The target is a putative inner membrane protein from Salmonella enterica.

Target sequence: MLSLTPDALNLSGNDFFKFWVSGNQRDKLRAGVYLLGVEDATENKLWCGYALFKTLTLNELVYVSLKNKTNEELSSRAAELIINKLIEYPCNI

Starting antibody Fv, with heavy (HC) and light (LC) chains each numbered sequentially: VH: QVQLQESGPGLVKPSETLSLTCSISGVSISDNVWSWIRQSPGKGLEWIGYIIPGLPTVYNPSLKSRLTISVDTSKNQFSLKITSVTAADTAVYYCASSELRHRLILRYWGQGTPVTVSS VL: EIVLTQSPATLSVSPGGRASLSCRASQSIRNFFSWYQQKPGQAPRLVIYGASKRATDISPRFSGSRSGTDFNLTISRMQSGDFAVYFCQQGYSKHPTFGQGTKLEIK

All structures and binding outcomes here are computed predictions, not measurements.

## Round 1: LC 32 and 92

Relative to the baseline, initially the starting design, LC F to T at position 32 with LC Y to L at position 92 greatly weakens the predicted association. LC F32 lies against target P90 through I93, while LC Y92 only grazes E88 and P90. The variant has no reliable pose, perhaps because threonine is too small and polar to replace the ring.

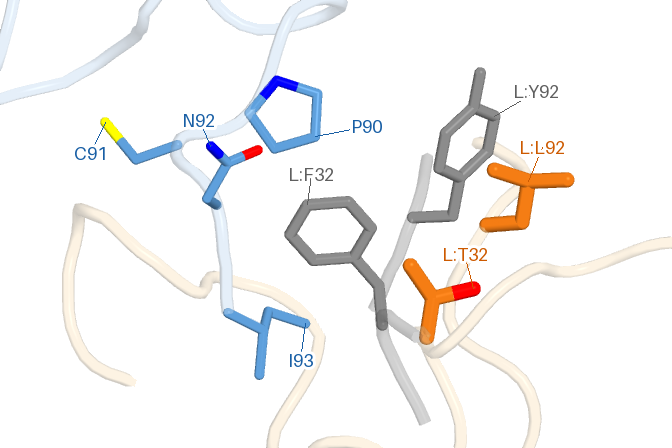
LC F to T at 32 and Y to L at 92 near target P90 through I93, with old side chains gray, new ones orange and target residues blue. The close-ups each come from a single predicted structure, whose polar contacts are dashed; the text goes by what most predictions agree on, which may be fewer bonds.

## Round 2: HC 101, LC 49 and 50

The prediction for HC R to D at position 101, LC Y to F at 49 and LC G to Y at 50 is a much worse binder. In the baseline, HC R101 hydrogen-bonds to target N44 and rests on C91, and both LC positions face I93. No dependable pose emerges. Short, acidic aspartate is unlikely to reproduce arginine's bonds.

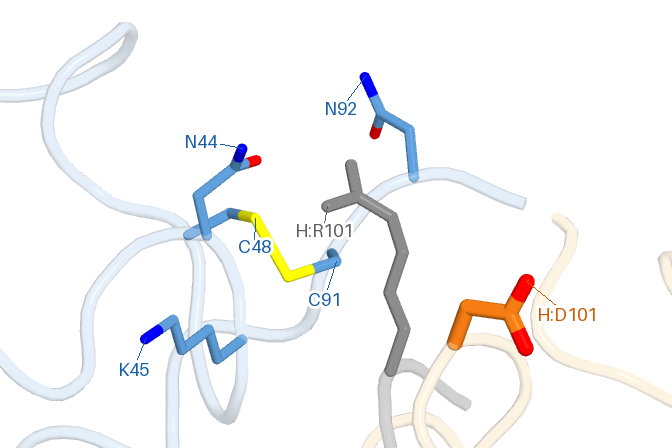
HC R to D at 101, overlaid on the baseline pose, near target N44, K45 and C91.

## Round 3: LC 50 and 94

The variant with LC G to W at position 50 and LC K to N at 94 is predicted to be strongly affinity-lowering. LC K94 hydrogen-bonds to target N84 and lies along I87 and E88. Asparagine may fall short, and tryptophan may crowd target I93, but the pose is too uncertain to tell.

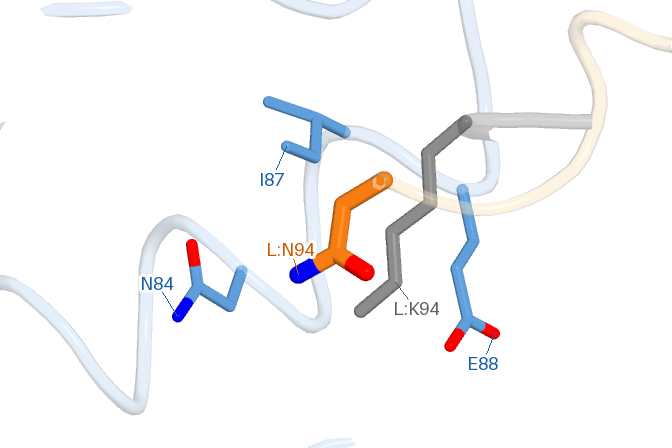
LC K to N at 94 near target N84, I87 and E88.

## Round 4: HC 100 and 103

Against the baseline, HC L to Y at position 100 with HC R to K at 103 leaves the predicted association about the same. Either residue at HC 100 only brushes target K45 and L46. HC K103 keeps arginine's bond to the target L46 backbone and its packing on I87, trading the I87 backbone bond for packing on L46. A long, basic substitute seems tolerable, but the baseline stays.

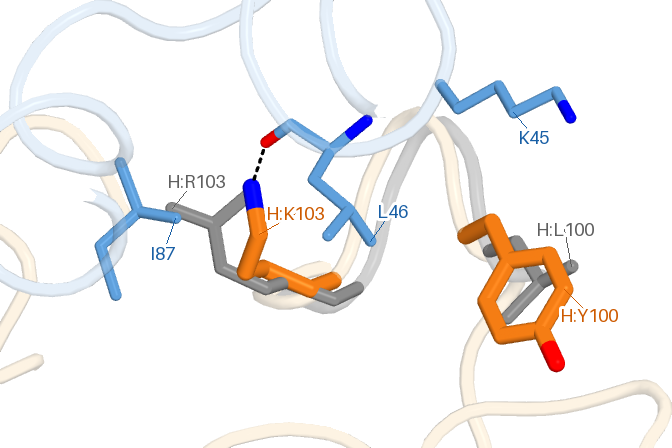
HC R to K at 103 and L to Y at 100 near target K45, L46 and I87.

## Round 5: HC 101 and 105

HC R to Y at position 101 with HC I to L at 105 gives what is expected to be a far poorer binder. The original residues bond to target N44 and pack against I93, respectively. No credible pose remains. Replacing flexible arginine with a ring is the more drastic change, though its effect is not isolated.

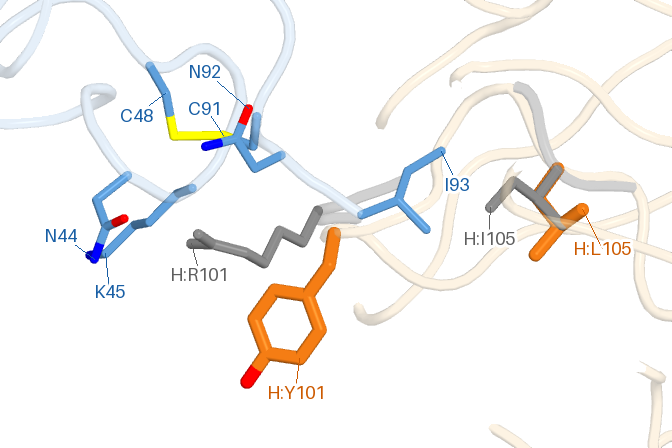
HC R to Y at 101 and I to L at 105, overlaid on the baseline pose, near target N44, C91 and I93.

## Round 6: HC 50 and 55, LC 32

Combining HC Y to R at position 50, HC L to M at 55 and LC F to L at 32 sharply lowers predicted affinity. In the baseline, HC Y50 skims target I87, HC L55 meets I83, and LC F32 covers P90 through I93. With no trustworthy pose, contacts cannot show which mutation is responsible.

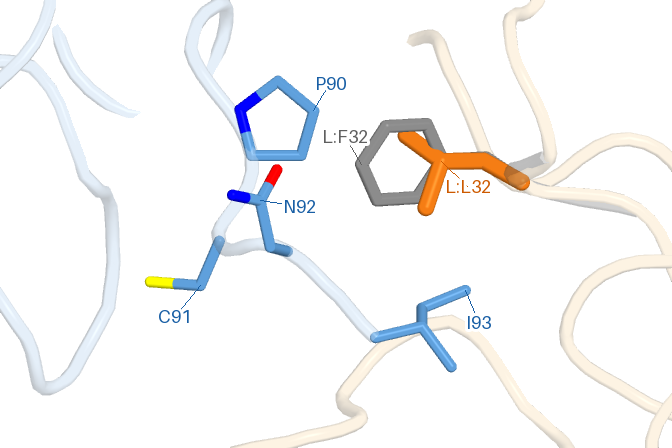
LC F to L at 32, overlaid on the baseline pose, near target P90 through I93.

## Round 7: HC 101, LC 30 and 31

Relative to the baseline, HC R to K at position 101, LC R to Y at 30 and LC N to I at 31 greatly weaken the modelled association. The arginines hydrogen-bond to target N44 and N92, respectively, while LC N31 hardly reaches I93. The variant has no settled pose, possibly because both polar anchors change together.

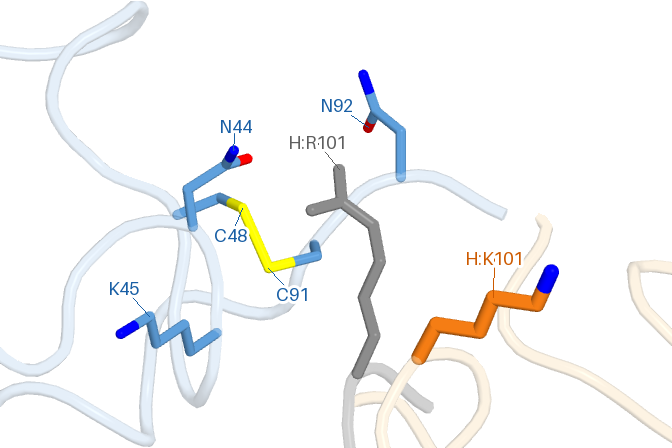
HC R to K at 101, overlaid on the baseline pose, near target N44, K45 and C91.

## Round 8: HC 56, LC 32

The prediction for HC P to V at position 56 with LC F to Y at 32 is a much better binder. HC V56 extends proline's contact with target E80 to I83 and N84 on the same helix, and the HC T57 backbone gains a bond to E80. LC Y32 gives up packing on target N92 but hydrogen-bonds to the P90 and C91 backbone, while HC H102 loses contact with C91. Either mutation could supply the gain, and both enter the baseline.

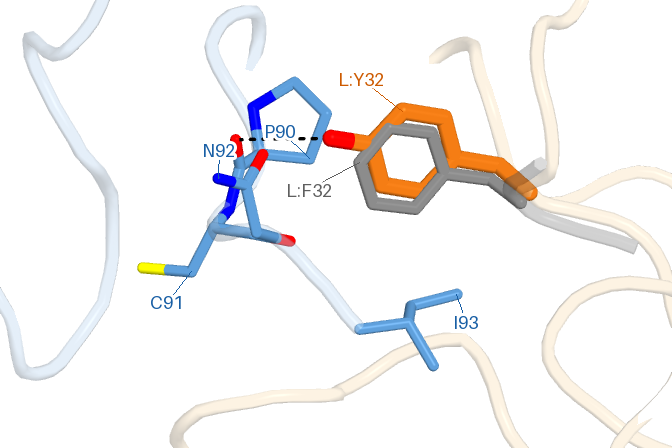
LC F to Y at 32 near target P90 through I93.

## Round 9: HC 103, LC 30

The variant with HC R to Y at position 103 and LC R to Y at 30 is predicted to be affinity-lowering. HC Y103 retains the contacts with target I87 but loses the L46 backbone bond. LC Y30 makes no lasting contact, though arginine only grazes target N92 in this baseline. New packing of HC I52 on target L46 apparently does not compensate.

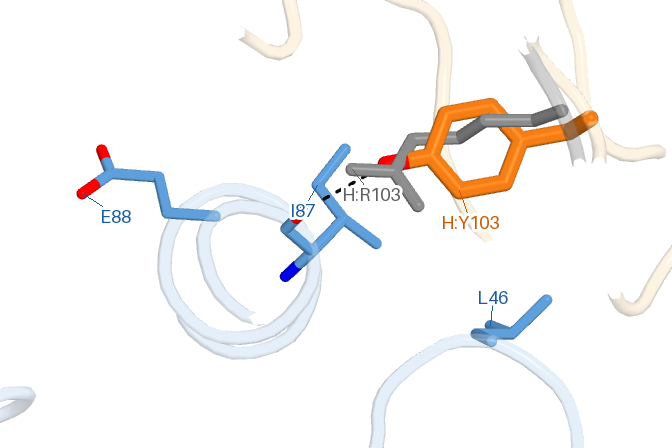
HC R to Y at 103 near target L46, I87 and E88.

## Round 10: HC 57, LC 94

Against the baseline, HC T to R at position 57 with LC K to N at 94 weakens the predicted association. HC R57 keeps its backbone bond to target E80 and adds a salt bridge there. LC N94, however, retains only packing on target I87, losing lysine's bonds to N84 and salt bridge with E88. That loss probably outweighs the added charge pair.

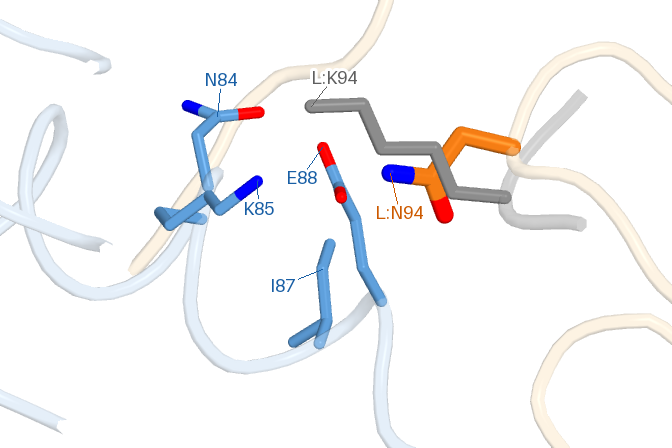
LC K to N at 94 near target N84, I87 and E88.

## Round 11: HC 55, LC 32 and 92

HC L to F at position 55, LC Y to L at 32 and LC Y to L at 92 give what is expected to be a better binder. The larger HC F55 reaches target T42 as well as L46 and I83. LC L32 gives up tyrosine's backbone bonds and C91 contact but still packs against target P90 and I93, and LC L92 remains peripheral.

Elsewhere, HC I52 and L100 gain packing on target L46 and K45, LC R30 bonds to the P90 backbone, and LC K53 loses its bond to I93. All three mutations join the baseline. Both LC leucines appeared in earlier losing variants, so the accompanying residues evidently matter.

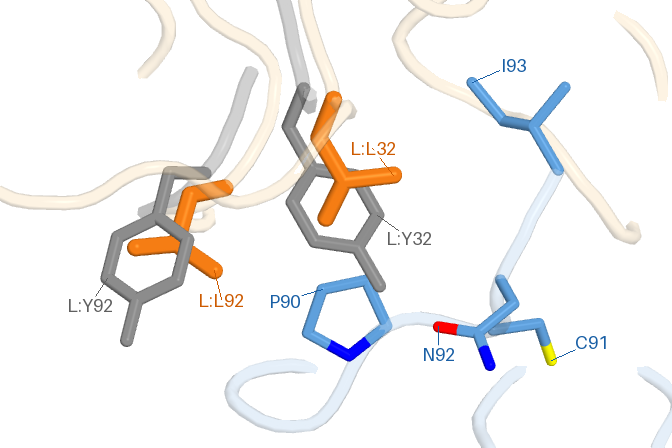
LC Y to L at 32 and at 92 near target P90 through I93.

## Round 12: HC 102, LC 30

Combining HC H to A at position 102 with LC R to N at 30 lowers predicted affinity. HC A102 scarcely reaches target I93, and LC N30 loses arginine's bonds to P90 and N92. LC K53 also leaves I93, while HC R101 and R103 rearrange their hydrogen bonds. Shorter side chains seem to loosen the hold on the target's C-terminal loop.

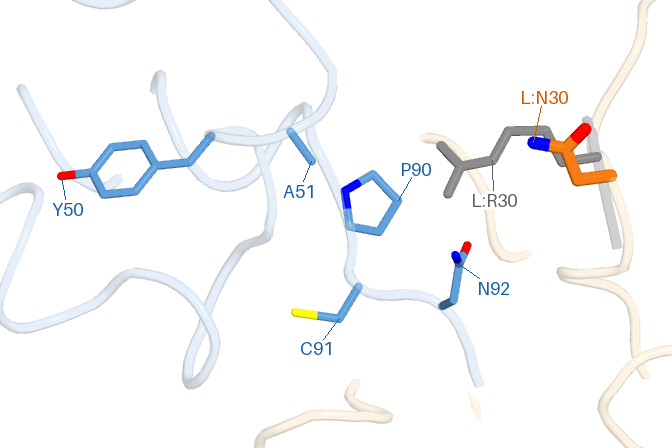
LC R to N at 30 near target P90, C91 and N92.

## Round 13: HC 101, LC 50 and 91

Relative to the baseline, HC R to Y at position 101, LC G to Q at 50 and LC G to K at 91 greatly weaken the modelled association. HC R101 bonds to the target backbone at N44 and K45, and the glycines sit just off I93 and P90. No reliable pose forms, which could reflect the lost arginine or crowding at the glycine sites.

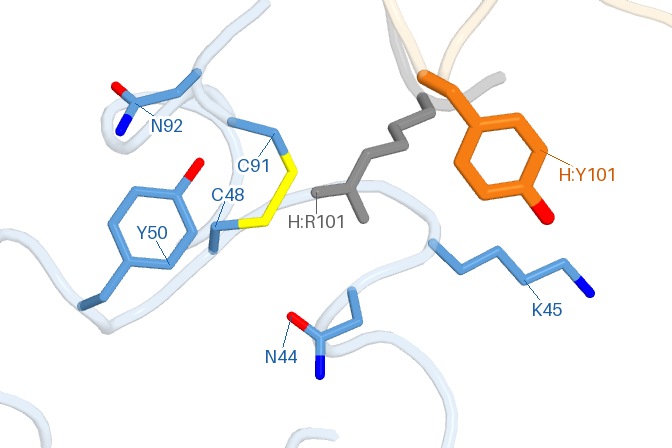
HC R to Y at 101, overlaid on the baseline pose, near target N44, K45 and C91.

## Round 14: HC 56 and 58

The prediction for HC V to N at position 56 with HC V to E at 58 is a much worse binder. HC N56 swaps packing on target N84 for a hydrogen bond, while LC K94 loses its bond to that side chain, suggesting competition. HC E58 barely meets the target, and HC I52 leaves L46, though HC R101 gains a bond to N44. The helix may prefer nonpolar neighbours here.

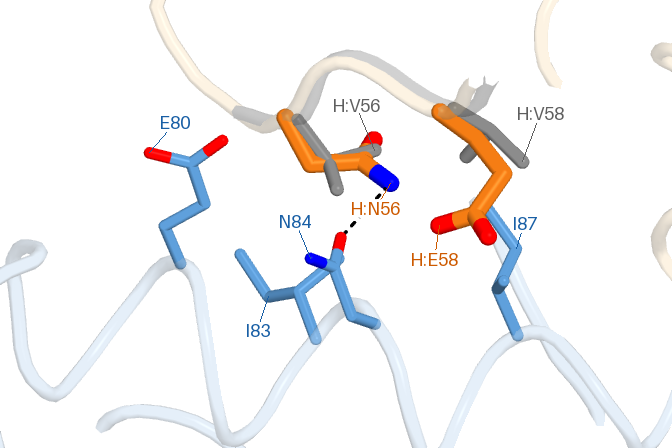
HC V to N at 56 and V to E at 58 near target E80, I83, N84 and I87.

## Round 15: HC 52 and 101, LC 30

The variant with HC I to F at position 52, HC R to F at 101 and LC R to S at 30 is predicted to be strongly affinity-lowering. HC I52 normally rests on target L46, and the arginines bond to the N44 and P90 regions. Neither replacement matches arginine's long polar reach, which may explain the lack of a dependable pose.

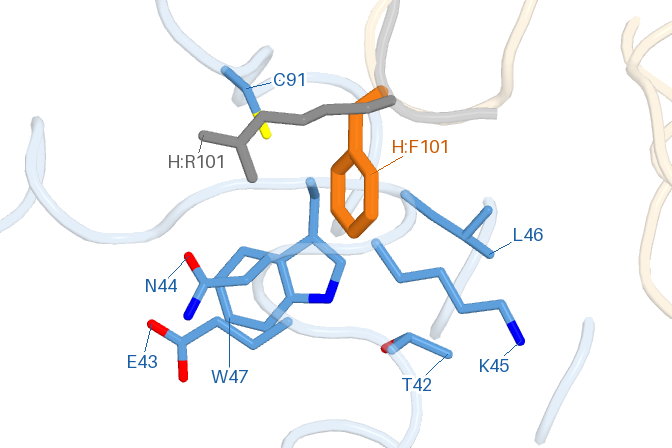
HC R to F at 101, overlaid on the baseline pose, near target N44, K45, L46 and C91.

## Round 16: LC 91 and 94

Against the baseline, LC G to A at position 91 with LC K to V at 94 weakens the predicted association. LC A91 loses a marginal contact with target P90. LC V94 still packs against target I87 and E88, but the N84 bonds and E88 salt bridge disappear, suggesting that packing alone is insufficient here.

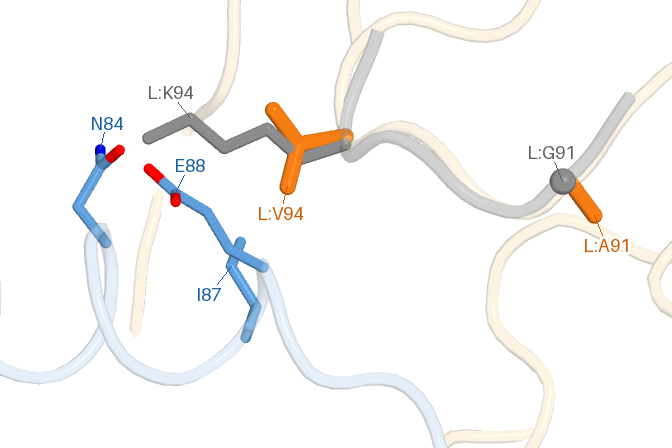
LC K to V at 94 and G to A at 91 near target N84, I87 and E88.

## Round 17: HC 56, 101 and 102

HC V to P at position 56, HC R to K at 101 and HC H to Q at 102 give what is expected to be a far poorer binder. HC P56 contacts only target E80, and the HC T57 backbone bond vanishes, plausibly because proline reshapes the loop. HC K101 bonds to the target N44 side chain but loses the N44 and K45 backbone bonds, and HC Q102 hardly reaches I93. HC R103 regains its bond to target L46, apparently to little effect.

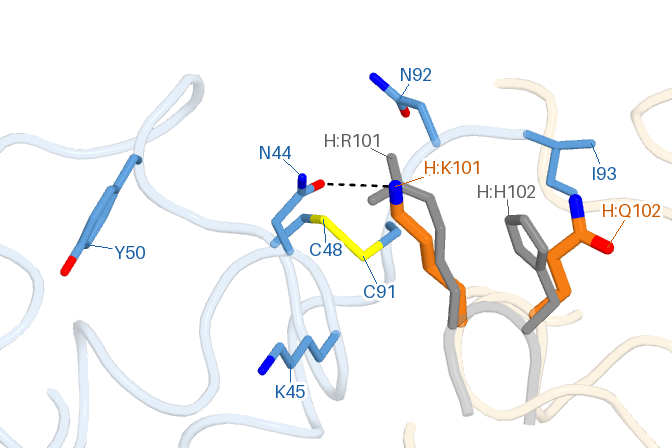
HC R to K at 101 and H to Q at 102 near target N44, K45, C91 and I93.

## The resulting design

The best design comes from round 11 and carries HC F55, HC V56, LC L32 and LC L92. It is predicted to bind far better than the start, with a confidently modelled interface.

Final sequence: VH: QVQLQESGPGLVKPSETLSLTCSISGVSISDNVWSWIRQSPGKGLEWIGYIIPGFVTVYNPSLKSRLTISVDTSKNQFSLKITSVTAADTAVYYCASSELRHRLILRYWGQGTPVTVSS VL: EIVLTQSPATLSVSPGGRASLSCRASQSIRNLFSWYQQKPGQAPRLVIYGASKRATDISPRFSGSRSGTDFNLTISRMQSGDFAVYFCQQGLSKHPTFGQGTKLEIK

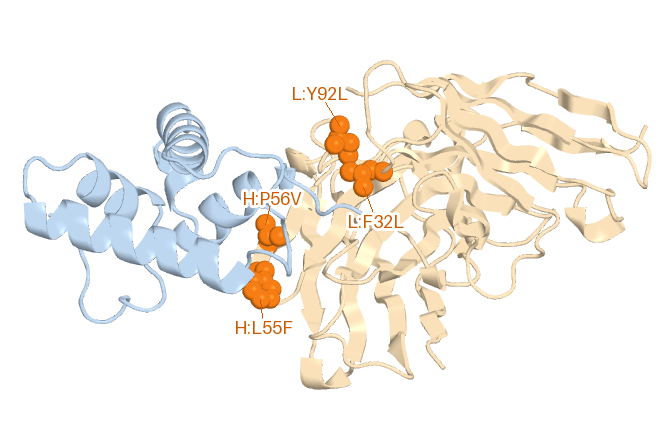
The final complex, with the target pale blue, the binder pale orange and side chains that differ from the start as orange spheres.

## What the predictions favor

Because mutations come in groups, preferences at single positions are inferences. The predictions favor nonpolar packing around target L46 and the helix bearing I83, supplied by HC I52, F55 and V56, with the HC T57 backbone bonding to E80. Target P90 and I93 suit a sizeable hydrophobic residue at LC 32, either leucine or tyrosine, while HC H102, HC I105, LC Y49 and LC K53 also surround I93.

Long, basic side chains supply most of the polar contacts: HC R101 at target N44 and K45, LC K94 at N84 and E88, LC R30 at P90 and N92, and HC R103, or possibly lysine, at I87. Every variant replacing HC R101, LC K94 or LC R30 fares worse. The predictions also disfavor proline or asparagine at HC 56, smaller residues at HC 102, and added bulk at LC G50 and G91.